Designing a nanobody against a heavy-metal-associated domain protein

The starting design was a nanobody (VHH) of 115 residues, and it had no settled way of sitting on its target: the prediction could not place it with confidence. The target was a heavy-metal-associated domain-containing protein from Verrucomicrobiota, and the sequence used may be just one domain of that protein.

Target sequence: MMIEIEVYAPGLRAESRLLELRGQMDLIPQVRYKVDTHHELVYFELDEPTEVSMKDVMEVFTNIGLQPRLVGQVPEELV

Starting nanobody: QVQLQESGGGLVQAGGSLRLSCAVSGITISRFVMYWYRQAPGKQRELVAIINPAGDTEYADSAKGRFTISRDNTKNTVYLQMDNLKPEDTAVYYCNAKTRRENYWGQGTQVTVSS

This is the structural model for those sequences.
Amino acid sequence: MMIEIEVYAPGLRAESRLLELRGQMDLIPQVRYKVDTHHELVYFELDEPTEVSMKDVMEVFTNIGLQPRLVGQVPEELV
Amino acid sequence: QVQLQESGGGLVQAGGSLRLSCAVSGITISRFVMYWYRQAPGKQRELVAIINPAGDTEYADSAKGRFTISRDNTKNTVYLQMDNLKPEDTAVYYCNAKTRRENYWGQGTQVTVSS
């Protein structure tokens, strides 16, 4: 089963932020992601079962100094 | 107490090379993403290079082809080899170690490139 999360991260399109995002995602290599640089969105895909929490996903952005906003609802599998 | 100690900075003529070292104590760098940043006077600090625990690297456009980040987990040390240096590379260079919960900075080492 696949869990999908979409996060809006204003400021992400800057080169240094994109590289820092990659560094953060390397710490959770089991999580797939795609970046929409133009709209500053990141799409995450997690396979259930997962050890990755919603907090872990959002910390990817706060750890690099961004203020992320979840698009939509928190998936029930991650509550 | 965690300490990141940068060294290897100095004055160099344009076209020259320097190798920066970041010796780390108090933690084992093997699980950290290691970064080099730099900050020139009057400018914001900018990312230069990243190396992850697996040894994969990423570079800012300004550094690609000239700079090489590497790590030696047995010496608990990260390096930045800087070749073909330009006056625009003049800055204080900082080592940074991050995990999901930990973030440590060095004090920086000055690199000055004269024309």

All structures here were predicted, and every binding outcome was computed from their interfaces rather than measured. Residues are numbered sequentially along each chain, not by an antibody numbering scheme. Each candidate was made from the best design so far, called the baseline, and compared with it.

Candidate 1. P53L replaced a proline in the binder's CDR2, which had no assignable contacts in the unsettled starting complex. Applied to this binder, the mutation yielded a looser predicted binder of the target. The candidate also lacked a reliable pose, so contacts could not explain the result. Proline restricts the backbone, and removing it may have loosened the loop. The starting design remained the baseline.

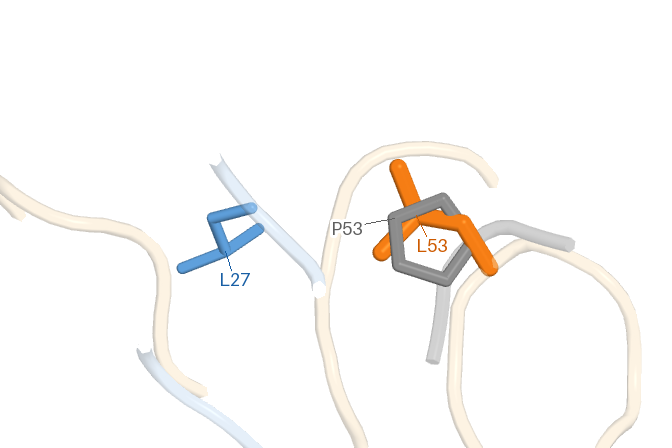
P53L is shown near target L27, with the old side chain in gray, the new one in orange and the target in blue. Each close-up shows one of several predicted models, with close polar atoms joined by dashes; the discussion ignores those that don't recur across predictions.

Candidate 2. K98Q exchanged a positively charged lysine in CDR3, likewise without known contacts, for a neutral glutamine. Predicted binding went up by a large margin. The nanobody now took a defined position on a helical face of the target, with Q98 hydrogen-bonding to target Q24 and packing against target L27. A glutamine amide can both donate and accept hydrogen bonds, and it probably suited this spot by pairing with another amide without bringing a charge up against the leucine. K98Q was carried forward.

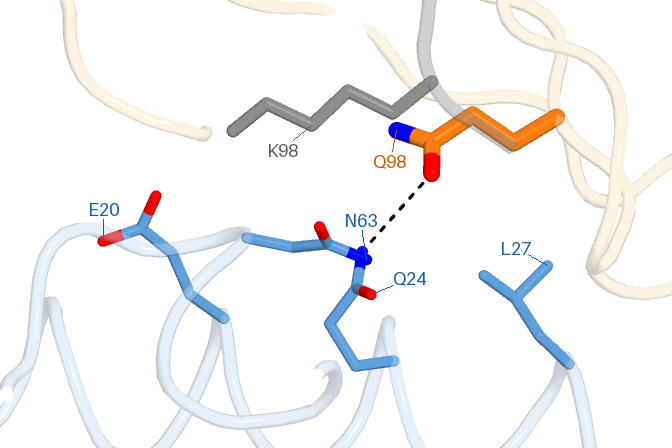
K98Q is shown with target E20, Q24, L27 and N63.

Candidate 3. Q98I put a branched hydrocarbon in place of the glutamine that touched target Q24 and L27. Judged against the baseline, it conferred greatly diminished predicted binding. I98 packed against target Q24 and N63, with no hydrogen bond, and the binder shifted along the helix. Its V33 moved from target D26 to G23, and its Y35 moved from target G23 to E20. The amide at position 98 therefore seemed to help hold the whole binder in register, which neither lysine nor isoleucine had done. Q98 stayed.

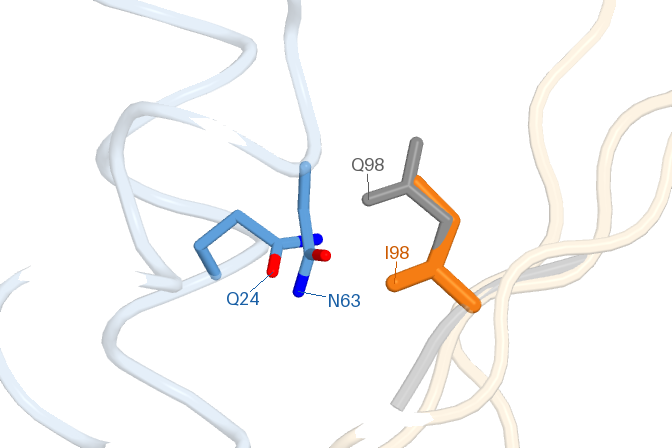
Q98I is shown with target Q24 and N63, with the old binder laid onto the new pose.

Candidate 4. I50F enlarged a CDR2 residue that lay against target L19 and G23. The result was a tighter binder in the prediction. F50 kept both contacts and added target R22, while binder D61 stopped packing against target E15. Glycine has no side chain, so G23 leaves an open patch on the helix. A flat ring probably covered that patch more fully than isoleucine, reaching both the leucine and the long arginine side chain beside it. I50F joined the baseline.

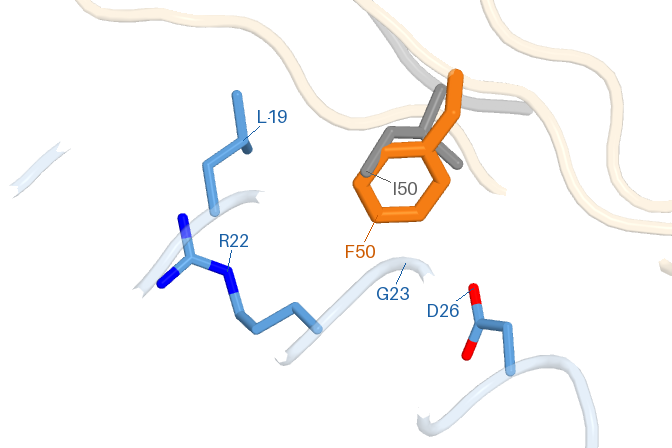
I50F is shown with target L19, R22, G23 and D26.

Candidate 5. F50Q swapped the ring that packed on target L19, R22 and G23 for a flexible polar side chain. Modelled binding fell sharply. Q50 only grazed those three residues and made no hydrogen bond to the target in return. The likely cost was the loss of a broad nonpolar surface against the helix. Glutamine had served well at position 98, but there it had found a polar partner. The baseline kept F50.

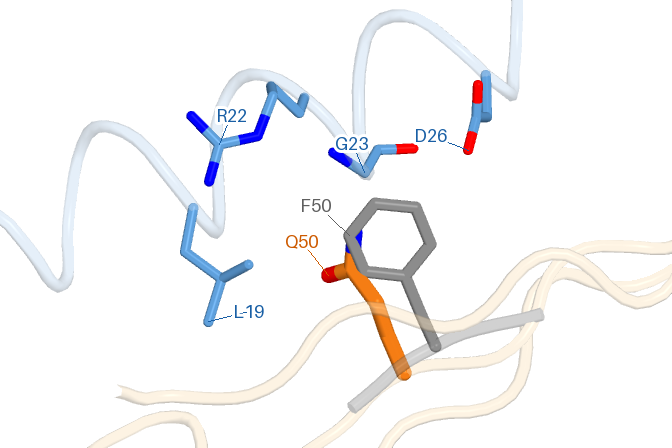
F50Q is shown with target L19, R22, G23 and D26.

Candidate 6. F50W offered a larger, two-ring aromatic in place of the phenylalanine on target L19, R22 and G23. Relative to the baseline, it conferred much weaker predicted binding. The complex no longer had a dependable pose, so no contacts could be assigned to W50. One plausible reading was that the bulkier side chain did not fit the space between the binder and the helix. F50 was retained.

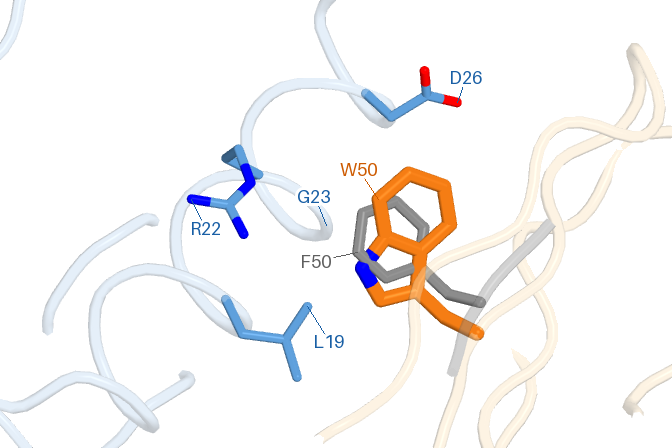
F50W is shown with target L19, R22, G23 and D26.

Candidate 7. Y35F removed the hydroxyl from a CDR1 tyrosine that packed against target G23 and hydrogen-bonded to its backbone. This yielded a binder predicted to be tighter. F35 still packed on G23, although the hydrogen bond was gone. The backbone groups of a helix are mostly paired with one another already, so that bond may have been worth less than the cost of burying a hydroxyl. A hydrogen bond visible in a model is not necessarily a net gain. Y35F was carried forward alongside K98Q and I50F.

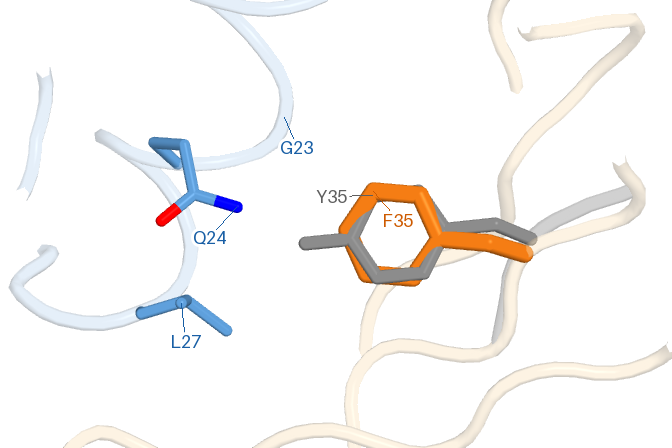
Y35F is shown with target G23, Q24 and L27.

Candidate 8. F50Y added a hydroxyl to the ring lying on target L19, R22 and G23. Computed binding stayed about where it was. Y50 preserved all three packing contacts and added hydrogen bonds to the backbone of target R22 and G23. The six-membered ring appeared to do the useful work, with the new bonds roughly repaying the cost of taking the hydroxyl out of water. With no clear gain, the baseline kept phenylalanine.

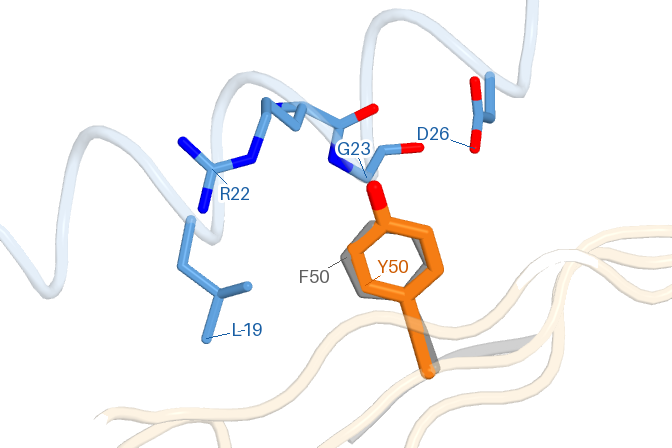
F50Y is shown with target L19, R22, G23 and D26.

Candidate 9. F35V shrank the CDR1 side chain that rested on target G23. Against the baseline, it conferred essentially no change in predicted binding. V35 made no consistent contact with the target, but the interface rearranged around it. Binder V33 moved from target D26 onto G23, framework Y37 gained packing and a hydrogen bond with target E20, and Q98 lost its packing on target L27. The new contacts may have offset the missing ring, so the tie did not show that position 35 was unimportant. F35 stayed.

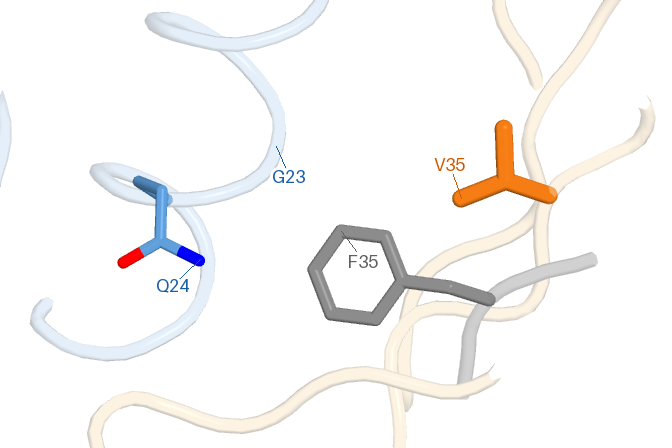
F35V is shown with target G23 and Q24.

Candidate 10. F35L replaced the same ring on target G23 with a medium-sized aliphatic side chain. It yielded a looser binder in the model. Like valine, L35 had no steady contact with the target, but this time no compensating contacts appeared elsewhere. Leucine may have been too short to reach the glycine yet too bulky to allow the rearrangement seen with valine. The mutation was not kept.

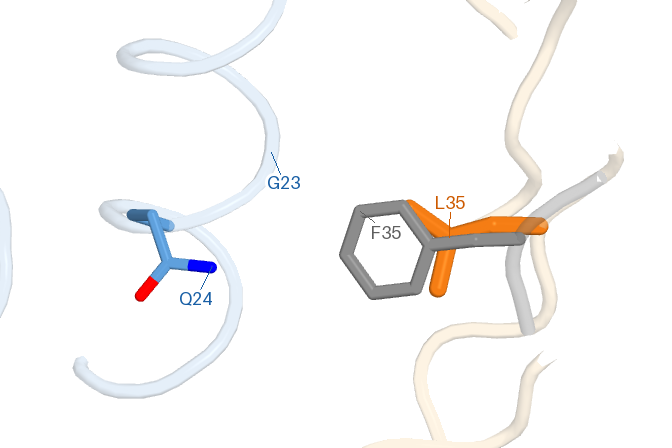
F35L is shown with target G23 and Q24.

Candidate 11. T99Q lengthened a polar CDR3 residue that only brushed target L27. Predicted binding held roughly level. Q99 was just as marginal a contact, although three hydrogen bonds appeared elsewhere: binder Y37 to target E20, binder R100 to the backbone of target E51, and binder R101 to target S53. Together they brought no clear benefit, another reason to be wary of judging a design by its hydrogen bonds alone. T99 remained in the baseline.

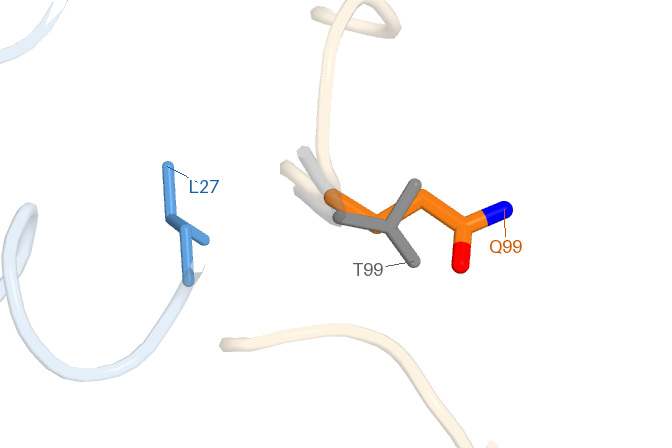
T99Q is shown with target L27.

Candidate 12. T99V kept the shape of the threonine at the edge of target L27 but exchanged its hydroxyl for a methyl group. Compared with the baseline, it conferred diminished predicted binding. V99 still made only glancing contact with L27, so the contacts did not explain the drop. Since glutamine had been tolerated, the position may prefer a polar side chain, perhaps for its dealings with water or with the rest of the loop. Threonine stayed.

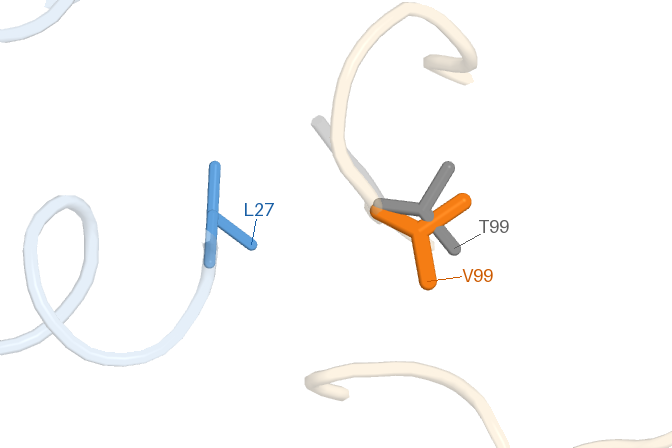
T99V is shown with target L27.

Candidate 13. N52Y placed a large aromatic residue where a CDR2 asparagine had packed against target D26 and hydrogen-bonded to it. The mutation yielded a far looser predicted binder, and the nanobody could no longer be placed with confidence. Asparagine offers a short hydrogen-bond donor that suits a nearby aspartate. Tyrosine probably both broke that pairing and crowded the site, though this one substitution could not separate the two effects. N52 was retained.

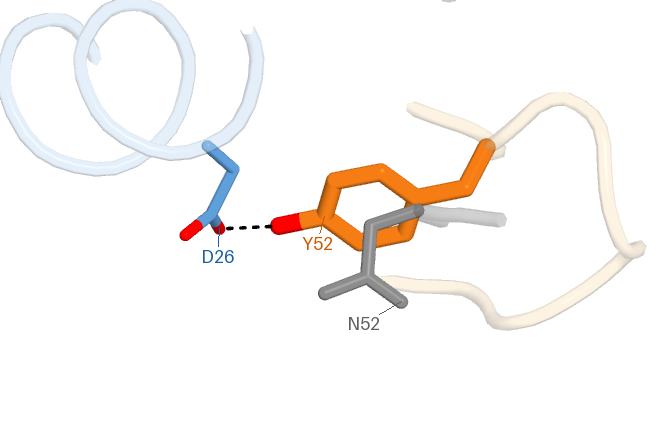
N52Y is shown with target D26.

Candidate 14. T99W put the largest side chain at the CDR3 position that skimmed target L27. Modelled binding went down. W99 gained no real grip on L27, and the neighboring arginines changed partners. Binder R100 lost its packing on target I28 and its salt bridge with target D56. Binder R101 formed a salt bridge with target E59 but also came close to the like charge of target K55. The bulky residue probably disturbed the loop, trading well-placed contacts for a mixed set. The baseline was unchanged.

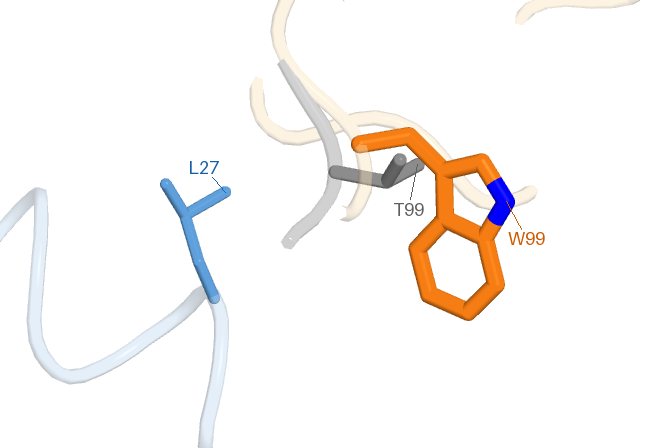
T99W is shown with target L27.

Candidate 15. F50Q was tried again, now with F35 in the binder, replacing the ring on target L19, R22 and G23. Measured only by prediction against this baseline, it conferred greatly diminished binding. Q50 lightly touched those residues and target D26 without packing firmly on any. The same large loss with either tyrosine or phenylalanine at position 35 supported the idea that the ring at position 50 mattered in its own right. F50 stayed.

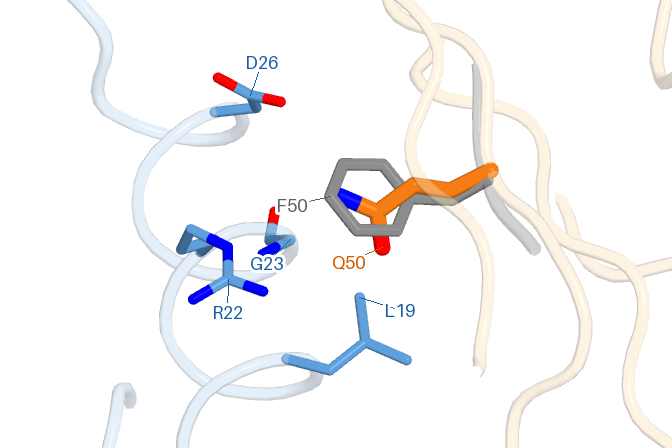
F50Q is shown with target L19, R22, G23 and D26.

Candidate 16. F50W was also revisited with F35 present, again replacing the phenylalanine on target L19, R22 and G23. It yielded a much looser binder in the prediction. This time there was a pose to inspect: W50 packed on all three residues plus target D26 and hydrogen-bonded to the backbone of target L19, while binder R100 gained a hydrogen bond to the backbone of target E51. These richer contacts did not account for the loss. An oversized ring might touch more residues while straining the overall fit. The mutation was discarded.

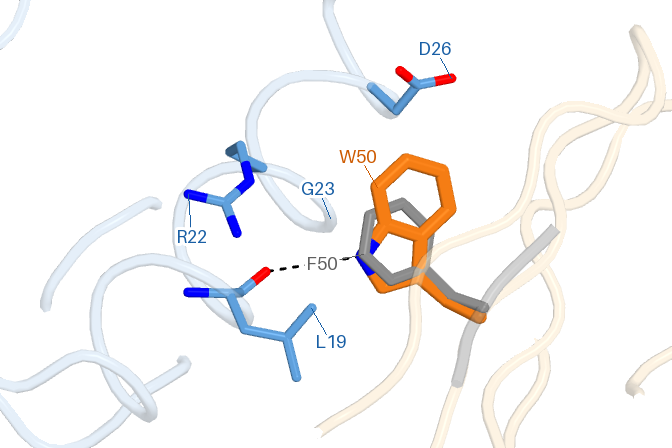
F50W is shown with target L19, R22, G23 and D26.

Candidate 17. Y59L replaced a CDR2 tyrosine that made only faint contact with target L19. Expected binding stayed put. L59 was similarly peripheral, and no contacts changed elsewhere. The position seemed to contribute little to the interface with either side chain, and the baseline kept Y59.

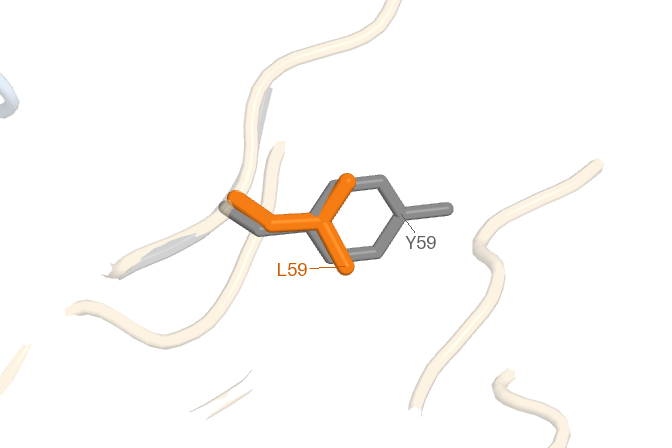
Y59L is shown alone, as no target residue lies close enough to be drawn.

Candidate 18. F35M substituted a long, flexible side chain for the ring against target G23. Judged against the baseline, it conferred weaker predicted binding. M35 did reach and pack on G23, so simply touching the glycine was not sufficient. A rigid, flat ring probably covered the patch better and lost less freedom of motion on binding. F35 was retained.

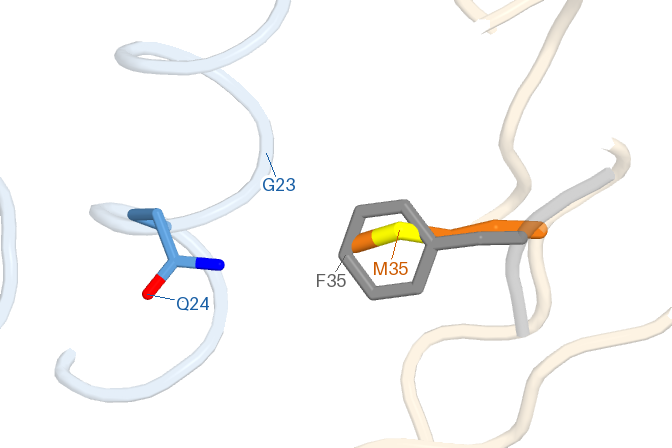
F35M is shown with target G23 and Q24.

The best design overall was candidate 7, which carried Y35F/I50F/K98Q. It had a confidently predicted interface and was computed to bind far better than the starting nanobody.

Final nanobody: QVQLQESGGGLVQAGGSLRLSCAVSGITISRFVMFWYRQAPGKQRELVAFINPAGDTEYADSAKGRFTISRDNTKNTVYLQMDNLKPEDTAVYYCNAQTRRENYWGQGTQVTVSS

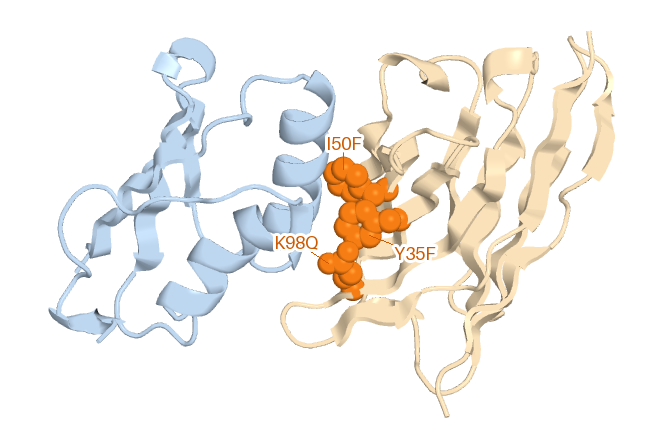
The whole final complex is shown with the target in pale blue, the binder in pale orange and the side chains that differ from the start as orange spheres.

The predictions favored a binder that covered the target helix from L19 to L27, with nonpolar surface over G23. Single aromatic rings at binder positions 35 and 50 did this best. Position 50 accepted phenylalanine or tyrosine, while position 35 favored phenylalanine, matched only by valine in a rearranged interface. Around these rings, binder L47 packed on target L19 and E20, and binder V33 on target D26 and L27.

The predictions also favored well-placed amides: binder Q98 for target Q24, and binder N52 for target D26. Salt bridges bordered the site, from binder E58 to target R22 and from binder R100 to target E51 and D56, although neither binder residue was mutated to test its worth. Binder D61 remained near the like charge of target E15, also untested. Position 99 did best with a polar residue, and position 59 tolerated leucine.

The changes to avoid, according to the predictions, were glutamine or tryptophan at binder position 50, lysine or isoleucine at 98, and tyrosine at 52. Smaller penalties came with tyrosine, leucine or methionine at 35, isoleucine at 50, and valine or tryptophan at 99. Across the modelled site, a side chain of the right size and polarity counted for more than additional contacts.